# Mutating a nanobody against a bacterial toxin

The target was a toxin from the bacterial candidate phyla.

Target sequence: MGYSINFNVEKNQLLKESRGICFDDVINALERHMLVGNVGHPKQSKYPNQALFLIEIEAYIYVVPYVINKEKKEIYLKTVFPSRKYTKLYRRKE

Starting nanobody (VHH), numbered sequentially along the chain: ELQLVESGGGLVQAGGSLTVSCAASGRTISRFLLGWSRQAPGKERELVAGIDSGGSTYYADSVKGRFTISRDNAKNTLYLQMNSLKPEDTAMYYCAALPGDIDPWLLNSLKDYWGQGTQVTVSG

Predicted starting complex, target first:
């Protein structure tokens, strides 16, 4: 069995209300092959052991910081936000 | 789009060795996590080996010390060298790929790209 994906339910609702994009959208995108990258967090001193999923939603790249718990086989999503920087670097061609 | 084609499977005696290969096309593999999963009849698919873009590897306990994963980004190809084969290694072996630079154990956990598989049969 692979890893499960979890997140804070209250954060998910807040993201949906404030940004219109939430963790449910992330999971849907992952299921549709819209993951375009997976990299270490650039600020490791501030966010140790965090990594980033880079996912494409409607031609824009969203950054999803996450942590892995290997003992629980759990991927825990921290937040999701759009990125112009990663959109320039990772945008998929049609 | 990324396409994966496995080759090199076959029948081999217990204690023998075999190399399986995976040719990728449509996209370059340099920014992919790559790996090998296997599925025996009646069993769930299991990730046996993974390798990230920097060369860090993962091996399932059942194959450690016997299997070696490697990648050749210039040839767009992934390899699995299998030594000291056992009848329990009999399975369909699938190449898997997931966009990313790190954490090869994420293979088999997300929506990977998969090949059609190559059969490895180990007779005692």
């Amino acid at each position: 069995m692979g890893y499960s994906i979890n997140f804070n339910v209250e954060k998910n609702q807040l993201l949906k209300e404030s940004r219109g994009i939430c963790f449910d959208d992330v999971i849907n995108a992952l299921e549709r092959h819209m993951l375009v990258g997976n990299v270490g967090h650039p600020k490791q001193s501030k966010y140790p052991n965090q990594a980033l999923f880079l996912i494409e939603i409607e031609a824009y790249i969203y950054v999803v910081p996450y942590v892995i718990n290997k003992e629980k086989k759990e991927i825990y999503l921290k937040t999701v936000f759009p990125s112009r920087k990663y959109t320039k670097l990772y945008r998929r061609k049609e | 789009e990324l396409q994966l084609v496995e080759s090199g499977g076959g029948l081999v005696q217990a204690g023998g060795s075999l190399t399986v290969s995976c040719a990728a096309s449509g996209r370059t593999i340099s920014r992919f996590l790559l790996g090998w999963s296997r599925q025996a009849p009646g069993k769930e698919r299991e990730l046996v080996a993974g390798i990230d873009s920097g060369g860090s590897t993962y091996y399932a306990d059942s194959v450690k010390g016997r299997f070696t994963i490697s990648r050749d980004n210039a040839k767009n190809t992934l390899y699995l060298q299998m030594n000291s084969l056992k009848p329990e290694d009999t399975a369909m072996y699938y190449c898997a790929a997931l966009p990313g630079d790190i954490d090869p154990w994420l293979l088999n956990s997300l929506k990977d790209y998969w090949g059609q598989g190559t059969q490895v049969t180990v007779s005692g």

Nothing here was measured in a laboratory: all structures and binding effects were computational predictions.

Mutant 1. Changing D to F at position 103, in the binder's CDR3 loop, was predicted to weaken binding. D103 had only grazed target Y66 and I68, whereas F103 lay against target Y3, with the nanobody in a different pose. The new ring may have favored another arrangement instead of reinforcing the existing one. The starting design remained the incumbent, the best design so far.

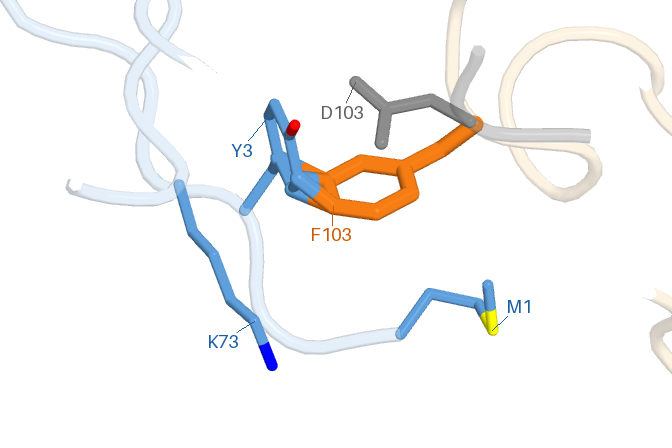
D to F at position 103 near target M1, Y3 and K73, with the old binder overlaid on the new pose (old side chain gray, new one orange, target residues blue). In every panel, a dashed line is a polar contact in that particular model; the text counts only contacts that most of the models share.

Mutant 2. Two CDR3 mutations, W to E at position 105 and N to Q at position 108, were predicted to weaken binding greatly. W105 had rested against target Y3 and K70, while N108 only brushed target G2. The mutant could not be placed reliably on the toxin, so there were no new contacts to inspect, and neither mutation could be blamed alone.

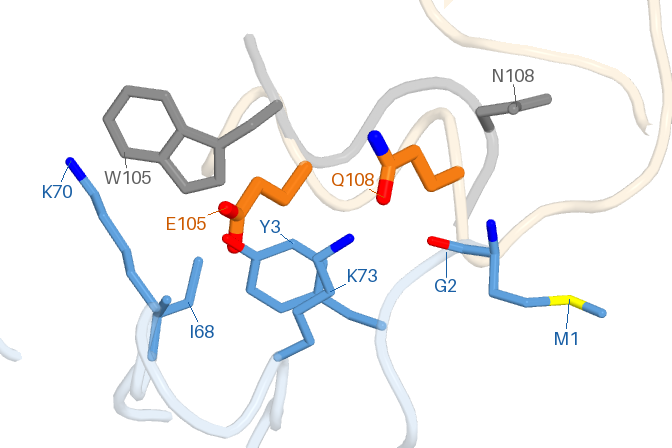
W to E at position 105 and N to Q at position 108, overlaid on the incumbent's pose, with target G2, Y3 and K70.

Mutant 3. A large predicted weakening followed from L to D at position 98 together with L to V at position 106. Both CDR3 leucines had made hydrophobic contacts, L98 with target L35 and L106 with target I68 and I75. No dependable pose emerged. A charge beside target L35 or a shorter side chain at position 106 could each have spoiled the nonpolar packing.

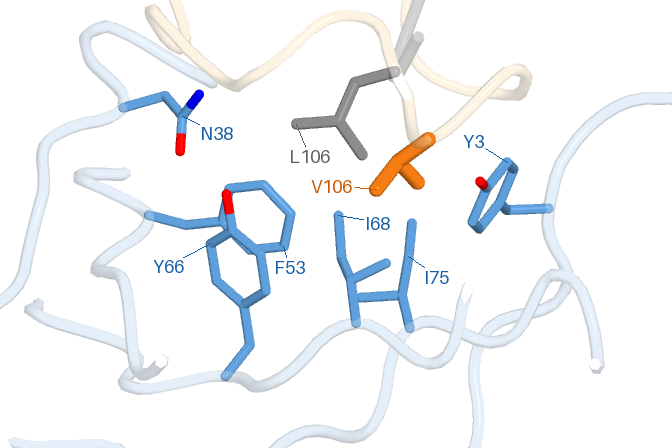
L to V at position 106, overlaid on the incumbent's pose, with target Y3, F53, I68 and I75.

Mutant 4. On its own, G to S at position 100 in CDR3 was predicted to weaken binding severely. The glycine had sat in light contact with target G37 and N38, and with serine the binder's placement became uncertain. Glycine needs very little room and permits backbone angles that other residues resist, so either property may have mattered beside this target strand.

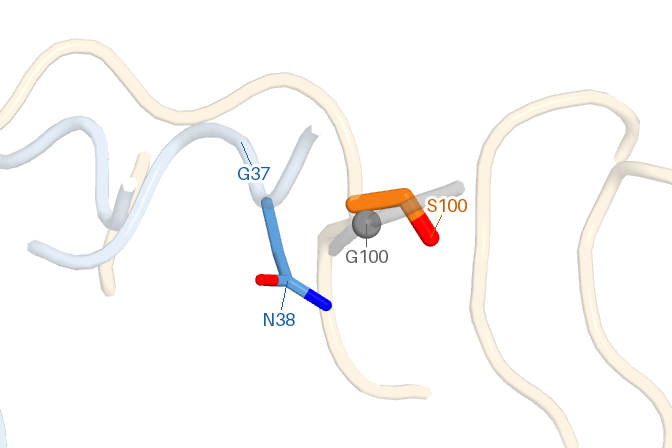
G to S at position 100, overlaid on the incumbent's pose, with target G37 and N38.

Mutant 5. Pairing R to S at position 31 in CDR1 with P to D at position 99 in CDR3 made predicted binding much weaker. Binder R31 had hydrogen-bonded to target Y90, and P99 had nestled against target L35 and V36. The mutant had no trustworthy pose. Trading a rigid, nonpolar ring for a charge plausibly suited that patch poorly, but its effect could not be separated from the loss of the arginine.

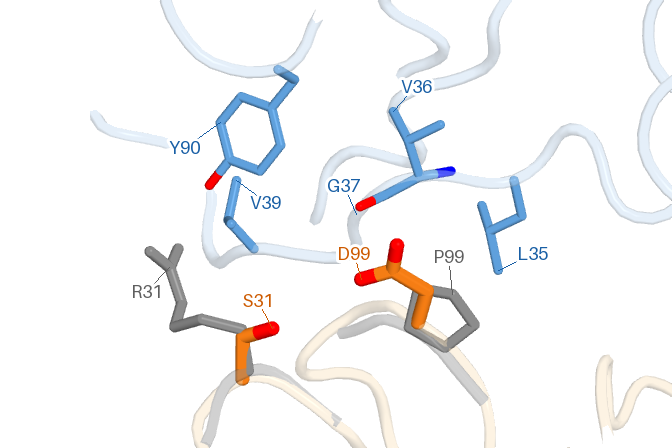
P to D at position 99 and R to S at position 31, overlaid on the incumbent's pose, with target L35, V36 and Y90.

Mutant 6. L to D at position 98 and G to N at position 100 were together predicted to weaken binding sharply. These CDR3 mutations replaced the leucine against target L35 and the glycine beside target G37 and N38, and left the complex without a reliable arrangement. The result agreed with mutants 3 and 4, although it isolated neither mutation.

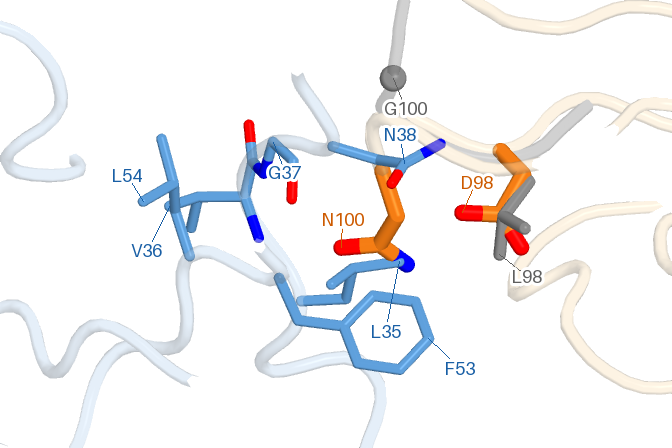
G to N at position 100 and L to D at position 98, overlaid on the incumbent's pose, with target L35, G37 and N38.

Mutant 7. Combining W to E at position 105 with D to S at position 112, both in CDR3, was predicted to strengthen binding. Where W105 had leaned on target Y3 and K70, E105 hydrogen-bonded to Y3. Position 112 kept its faint contact with target H33. Elsewhere, binder D103 gained a salt bridge to target K70, and binder L106 shifted from target I75 to Y3. The new polar contacts may have helped, but E105 had also been present in mutant 2, so the credit belonged to the pair. This mutant became the incumbent.

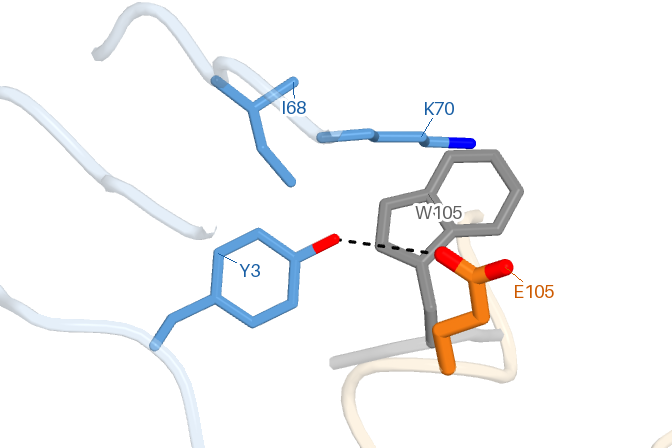
W to E at position 105, with target Y3, I68 and K70.

Mutant 8. Predicted binding weakened greatly with G to P at position 100. Proline kept a slight contact with target N38 but no longer reached G37. Binder D101 exchanged its backbone-to-backbone hydrogen bond with target N38 for another backbone-mediated bond, and binder I102 came off target V39, although L106 regained target I75. Proline's constrained backbone probably distorted the loop where it ran along the target strand.

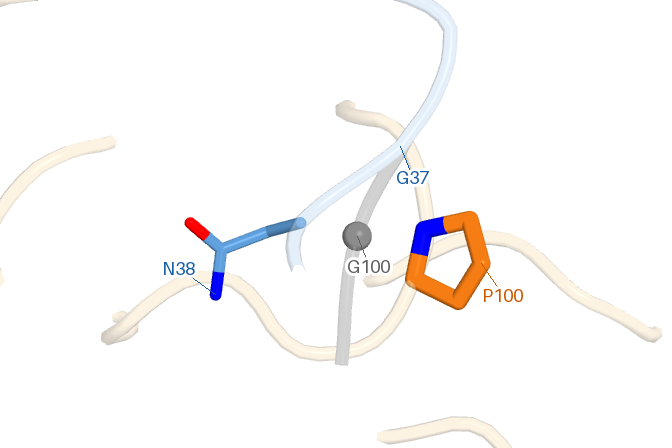
G to P at position 100, with target G37 and N38.

Mutant 9. Mutating Y to G at position 113, at the end of CDR3, was predicted to weaken binding substantially. The tyrosine had lain against target H33, and without it no convincing pose formed. Glycine removed the aromatic surface and may also have loosened the base of the loop.

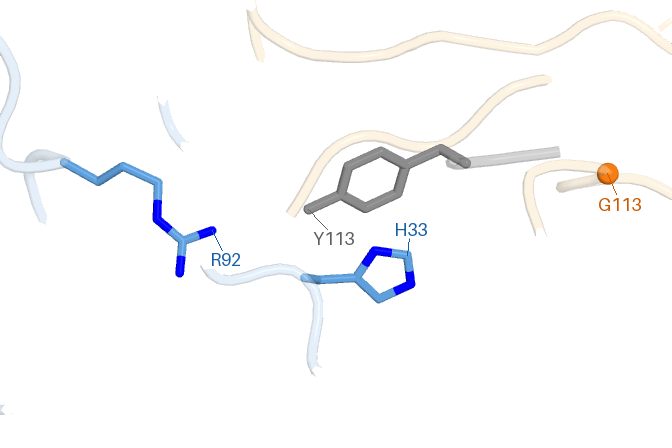
Y to G at position 113, overlaid on the incumbent's pose, with target H33 and R92.

Mutant 10. With S to L at position 112 in CDR3, binding was predicted to be far weaker. Serine had hardly met target H33, while leucine made a backbone hydrogen bond to it and packed against target L35. Binder P99 gained a backbone-to-backbone bond with target N38, L106 moved from target Y3 to I68 and I75, and binder K111 lost its packing on target H33. With so much gained, the contacts did not readily explain the result.

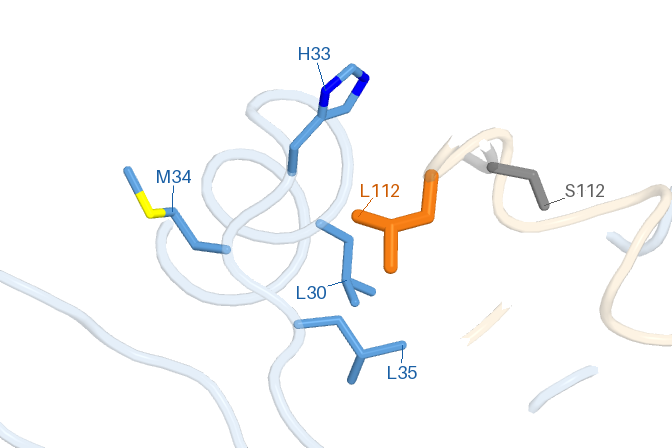
S to L at position 112, with target L30, H33, M34 and L35.

Mutant 11. In CDR1, R to M at position 31 was predicted to weaken binding. Arginine's hydrogen bond to target Y90 disappeared, and methionine found no lasting contact in its place. Methionine is long and flexible too, but it lacks arginine's hydrogen-bond donors, which suggested that length alone was not enough.

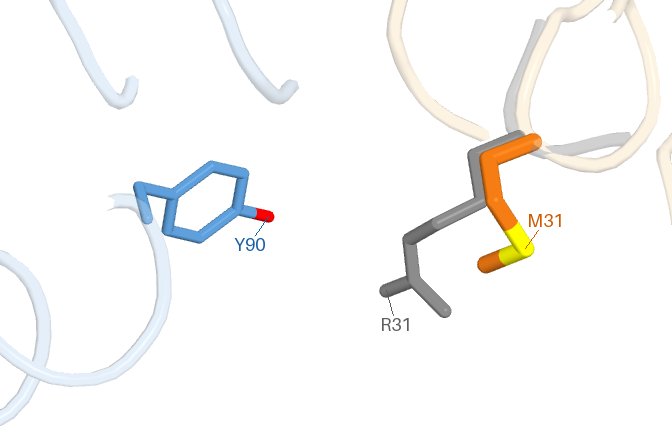
R to M at position 31, with target Y90.

Mutant 12. R to Q at position 31 also weakened predicted binding. Glutamine can donate hydrogen bonds, yet it neither kept the bond to target Y90 nor settled against anything else. Together with the methionine result, this pointed to a benefit from arginine's long reach combined with its charged, hydrogen-bonding tip. The incumbent kept R31.

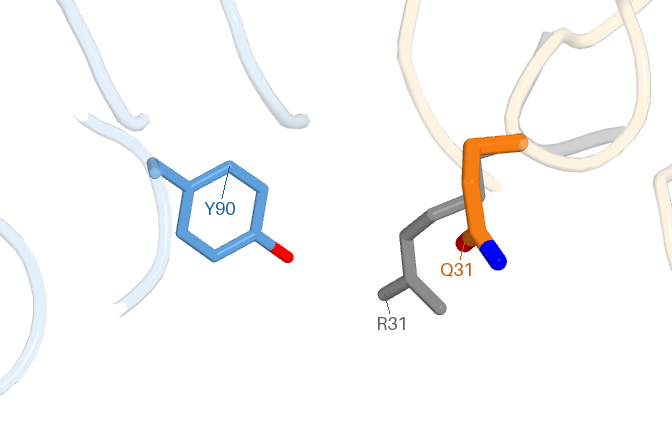
R to Q at position 31, with target Y90.

Mutant 13. Changing G to T at position 100 was predicted to weaken binding by a wide margin. Threonine touched more of the target than glycine had, pressing against L35, G37 and N38 and hydrogen-bonding to the N38 backbone. Binder L106 also regained target I75. As with proline, however, binder D101 traded its backbone-to-backbone bond with target N38 for a different hydrogen bond. The added contacts may have reflected crowding more than good fit.

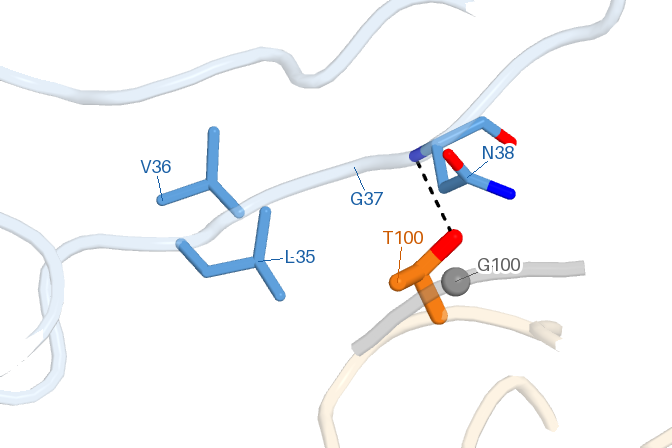
G to T at position 100, with target L35, V36, G37 and N38.

Mutant 14. The CDR3 pair L to E at position 106 and K to A at position 111 greatly weakened predicted binding. In the incumbent, L106 lay on target Y3, while K111 rested against target E31 and H33 and made a backbone hydrogen bond to the latter. The mutant's pose was unresolved. A carboxylate in nonpolar surroundings, the loss of lysine's long side chain, or both could have been responsible.

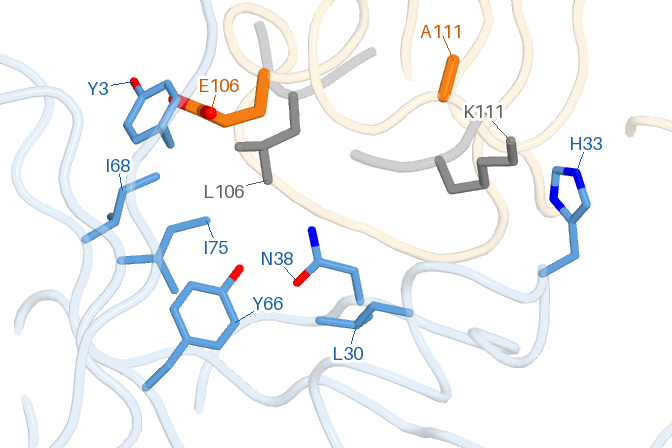
L to E at position 106 and K to A at position 111, overlaid on the incumbent's pose, with target Y3, H33, I68 and I75.

Mutant 15. I to G at position 102 in CDR3 left predicted binding about the same. Isoleucine had packed against target N38 and V39 and made a backbone hydrogen bond to N38, which glycine only skimmed. Nearby binder residues adjusted: D101 added a backbone hydrogen bond to target N38, D103 met target I68, and E105 replaced L106 in packing against target Y3. These shifts may have offset the missing side chain. The mutation was not carried forward.

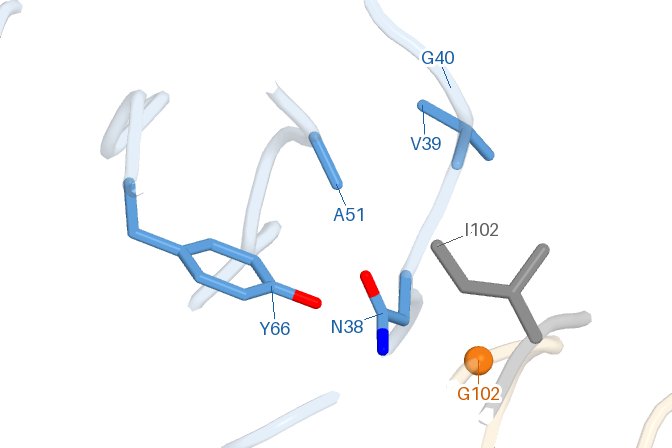
I to G at position 102, with target N38, V39 and G40.

Mutant 16. Made in the incumbent carrying E105 and S112, D to F at position 103 was predicted to strengthen binding. The salt bridge to target K70 gave way to a ring packed among target N49, A51, Y66, I68 and K70. Binder I102 gained target G40 and L106 gained target I68 and I75, while E105 lost its hydrogen bond to target Y3. Covering this largely nonpolar patch apparently outweighed the polar losses. The same mutation had hurt in mutant 1, so its value depended on the rest of the loop. This mutant became the incumbent.

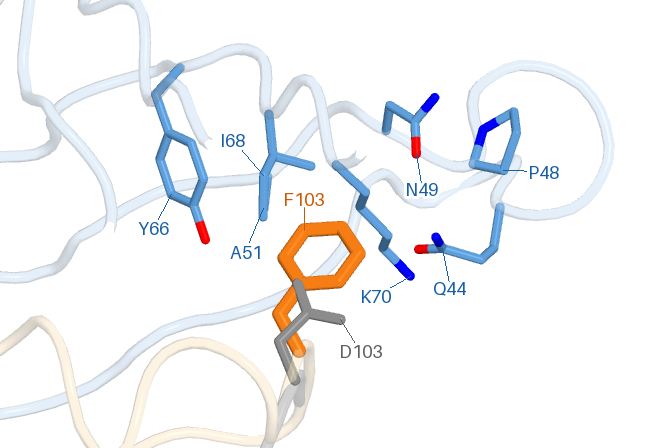
D to F at position 103, with target N49, A51, Y66, I68 and K70.

Mutant 17. Binding was predicted to weaken steeply with G to H at position 100. Histidine packed against target N38 and hydrogen-bonded to it, where glycine had made only glancing contact. Meanwhile binder L98 lost target L35, and I102 lost target G40. As with the other substitutions here, the loop seemed unable to accommodate a side chain without a cost to its overall fit.

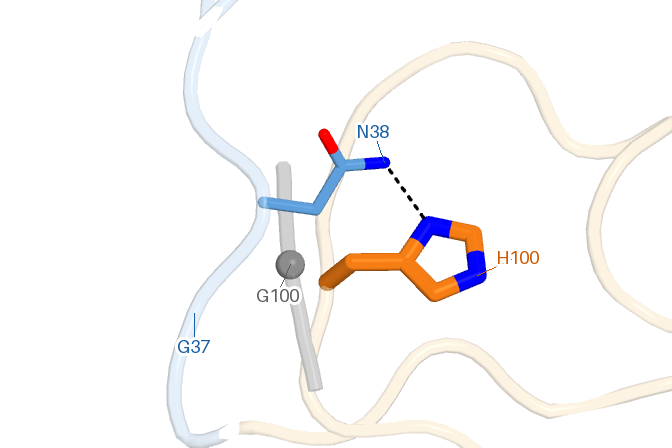
G to H at position 100, with target G37 and N38.

Mutant 18. L to V at position 33, in the binder's CDR1, was predicted to strengthen binding. Leucine had just brushed target N38, and valine made no persistent contact with the toxin, so the interface contacts did not account for the gain. One possibility was that the smaller side chain gave CDR3 more room to settle. V33 was kept in the new incumbent.

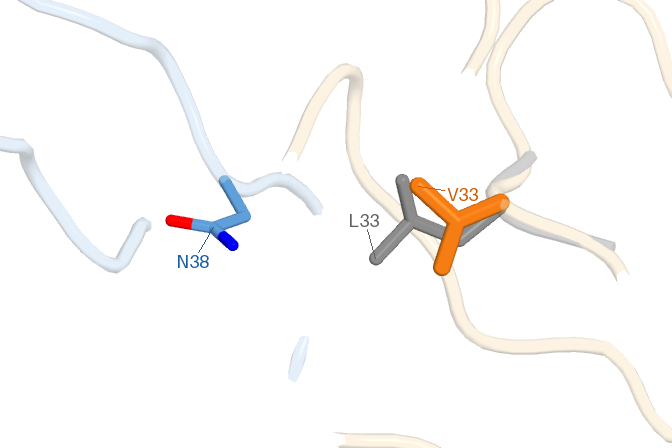
L to V at position 33, with target N38.

Mutant 19. Swapping L to I at position 106 in CDR3 made no appreciable difference to predicted binding. Isoleucine kept the contacts with target Y3 and I75 and exchanged target I68 for F53, while binder F103 picked up packing on target A51. This hydrophobic patch seemed to accept either shape, and the incumbent retained leucine.

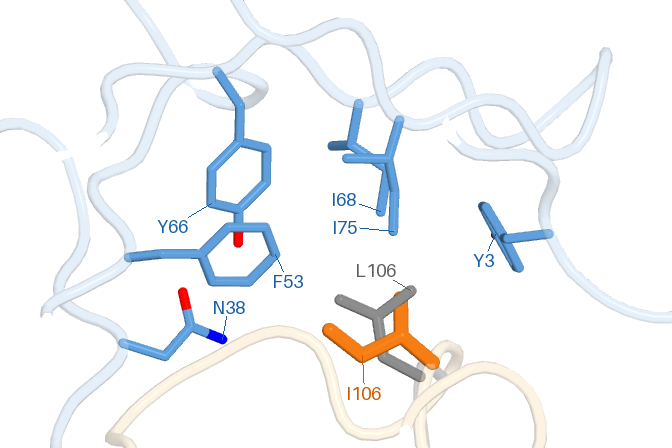
L to I at position 106, with target Y3, F53, I68 and I75.

The best design overall was mutant 18, which was predicted to bind far more strongly than the start and had a confidently modelled interface. It carried L to V at position 33, D to F at position 103, W to E at position 105 and D to S at position 112.

Final sequence: ELQLVESGGGLVQAGGSLTVSCAASGRTISRFVLGWSRQAPGKERELVAGIDSGGSTYYADSVKGRFTISRDNAKNTLYLQMNSLKPEDTAMYYCAALPGDIFPELLNSLKSYWGQGTQVTVSG

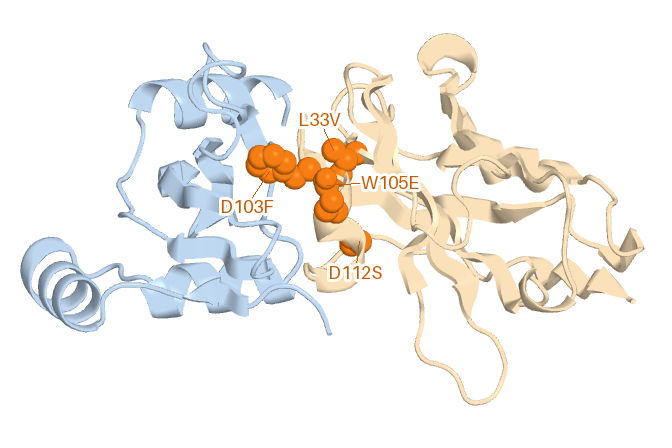
The whole final complex, with the target pale blue, the binder pale orange and the side chains that differ from the start as orange spheres.

Against this toxin, the predictions favored an interface carried by CDR3. One stretch followed the target's strand: nonpolar L98 and P99 covered target L35, with P99 also on V36, while D101 and I102 made backbone hydrogen bonds to target N38. Glycine was strongly preferred at position 100, whereas the side chain of I102 was dispensable in the one setting tested.

Further along, the preferred design placed hydrophobic side chains on the target's nonpolar surface. Aromatic F103 lay on target Y66, I68 and K70, leucine or isoleucine at position 106 met target Y3 and I75, and L110 covered target F53. Around them, acidic E105 formed a salt bridge with target K70 in the final model, small polar S109 hydrogen-bonded to the backbone of target Y3, and long K111 and aromatic Y113 rested against target H33. In CDR1, the predictions favored valine at position 33 and arginine at position 31, although neither was among the final interface contacts.

The predictions argued against any tested side chain at position 100, leucine at position 112 and removing the ring at position 113. Acidic residues at positions 98, 99 and 106 also fared badly, though only ever alongside another mutation. Extra contacts alone did not ensure stronger predicted binding, and F103 was favored only once E105 and S112 were in place.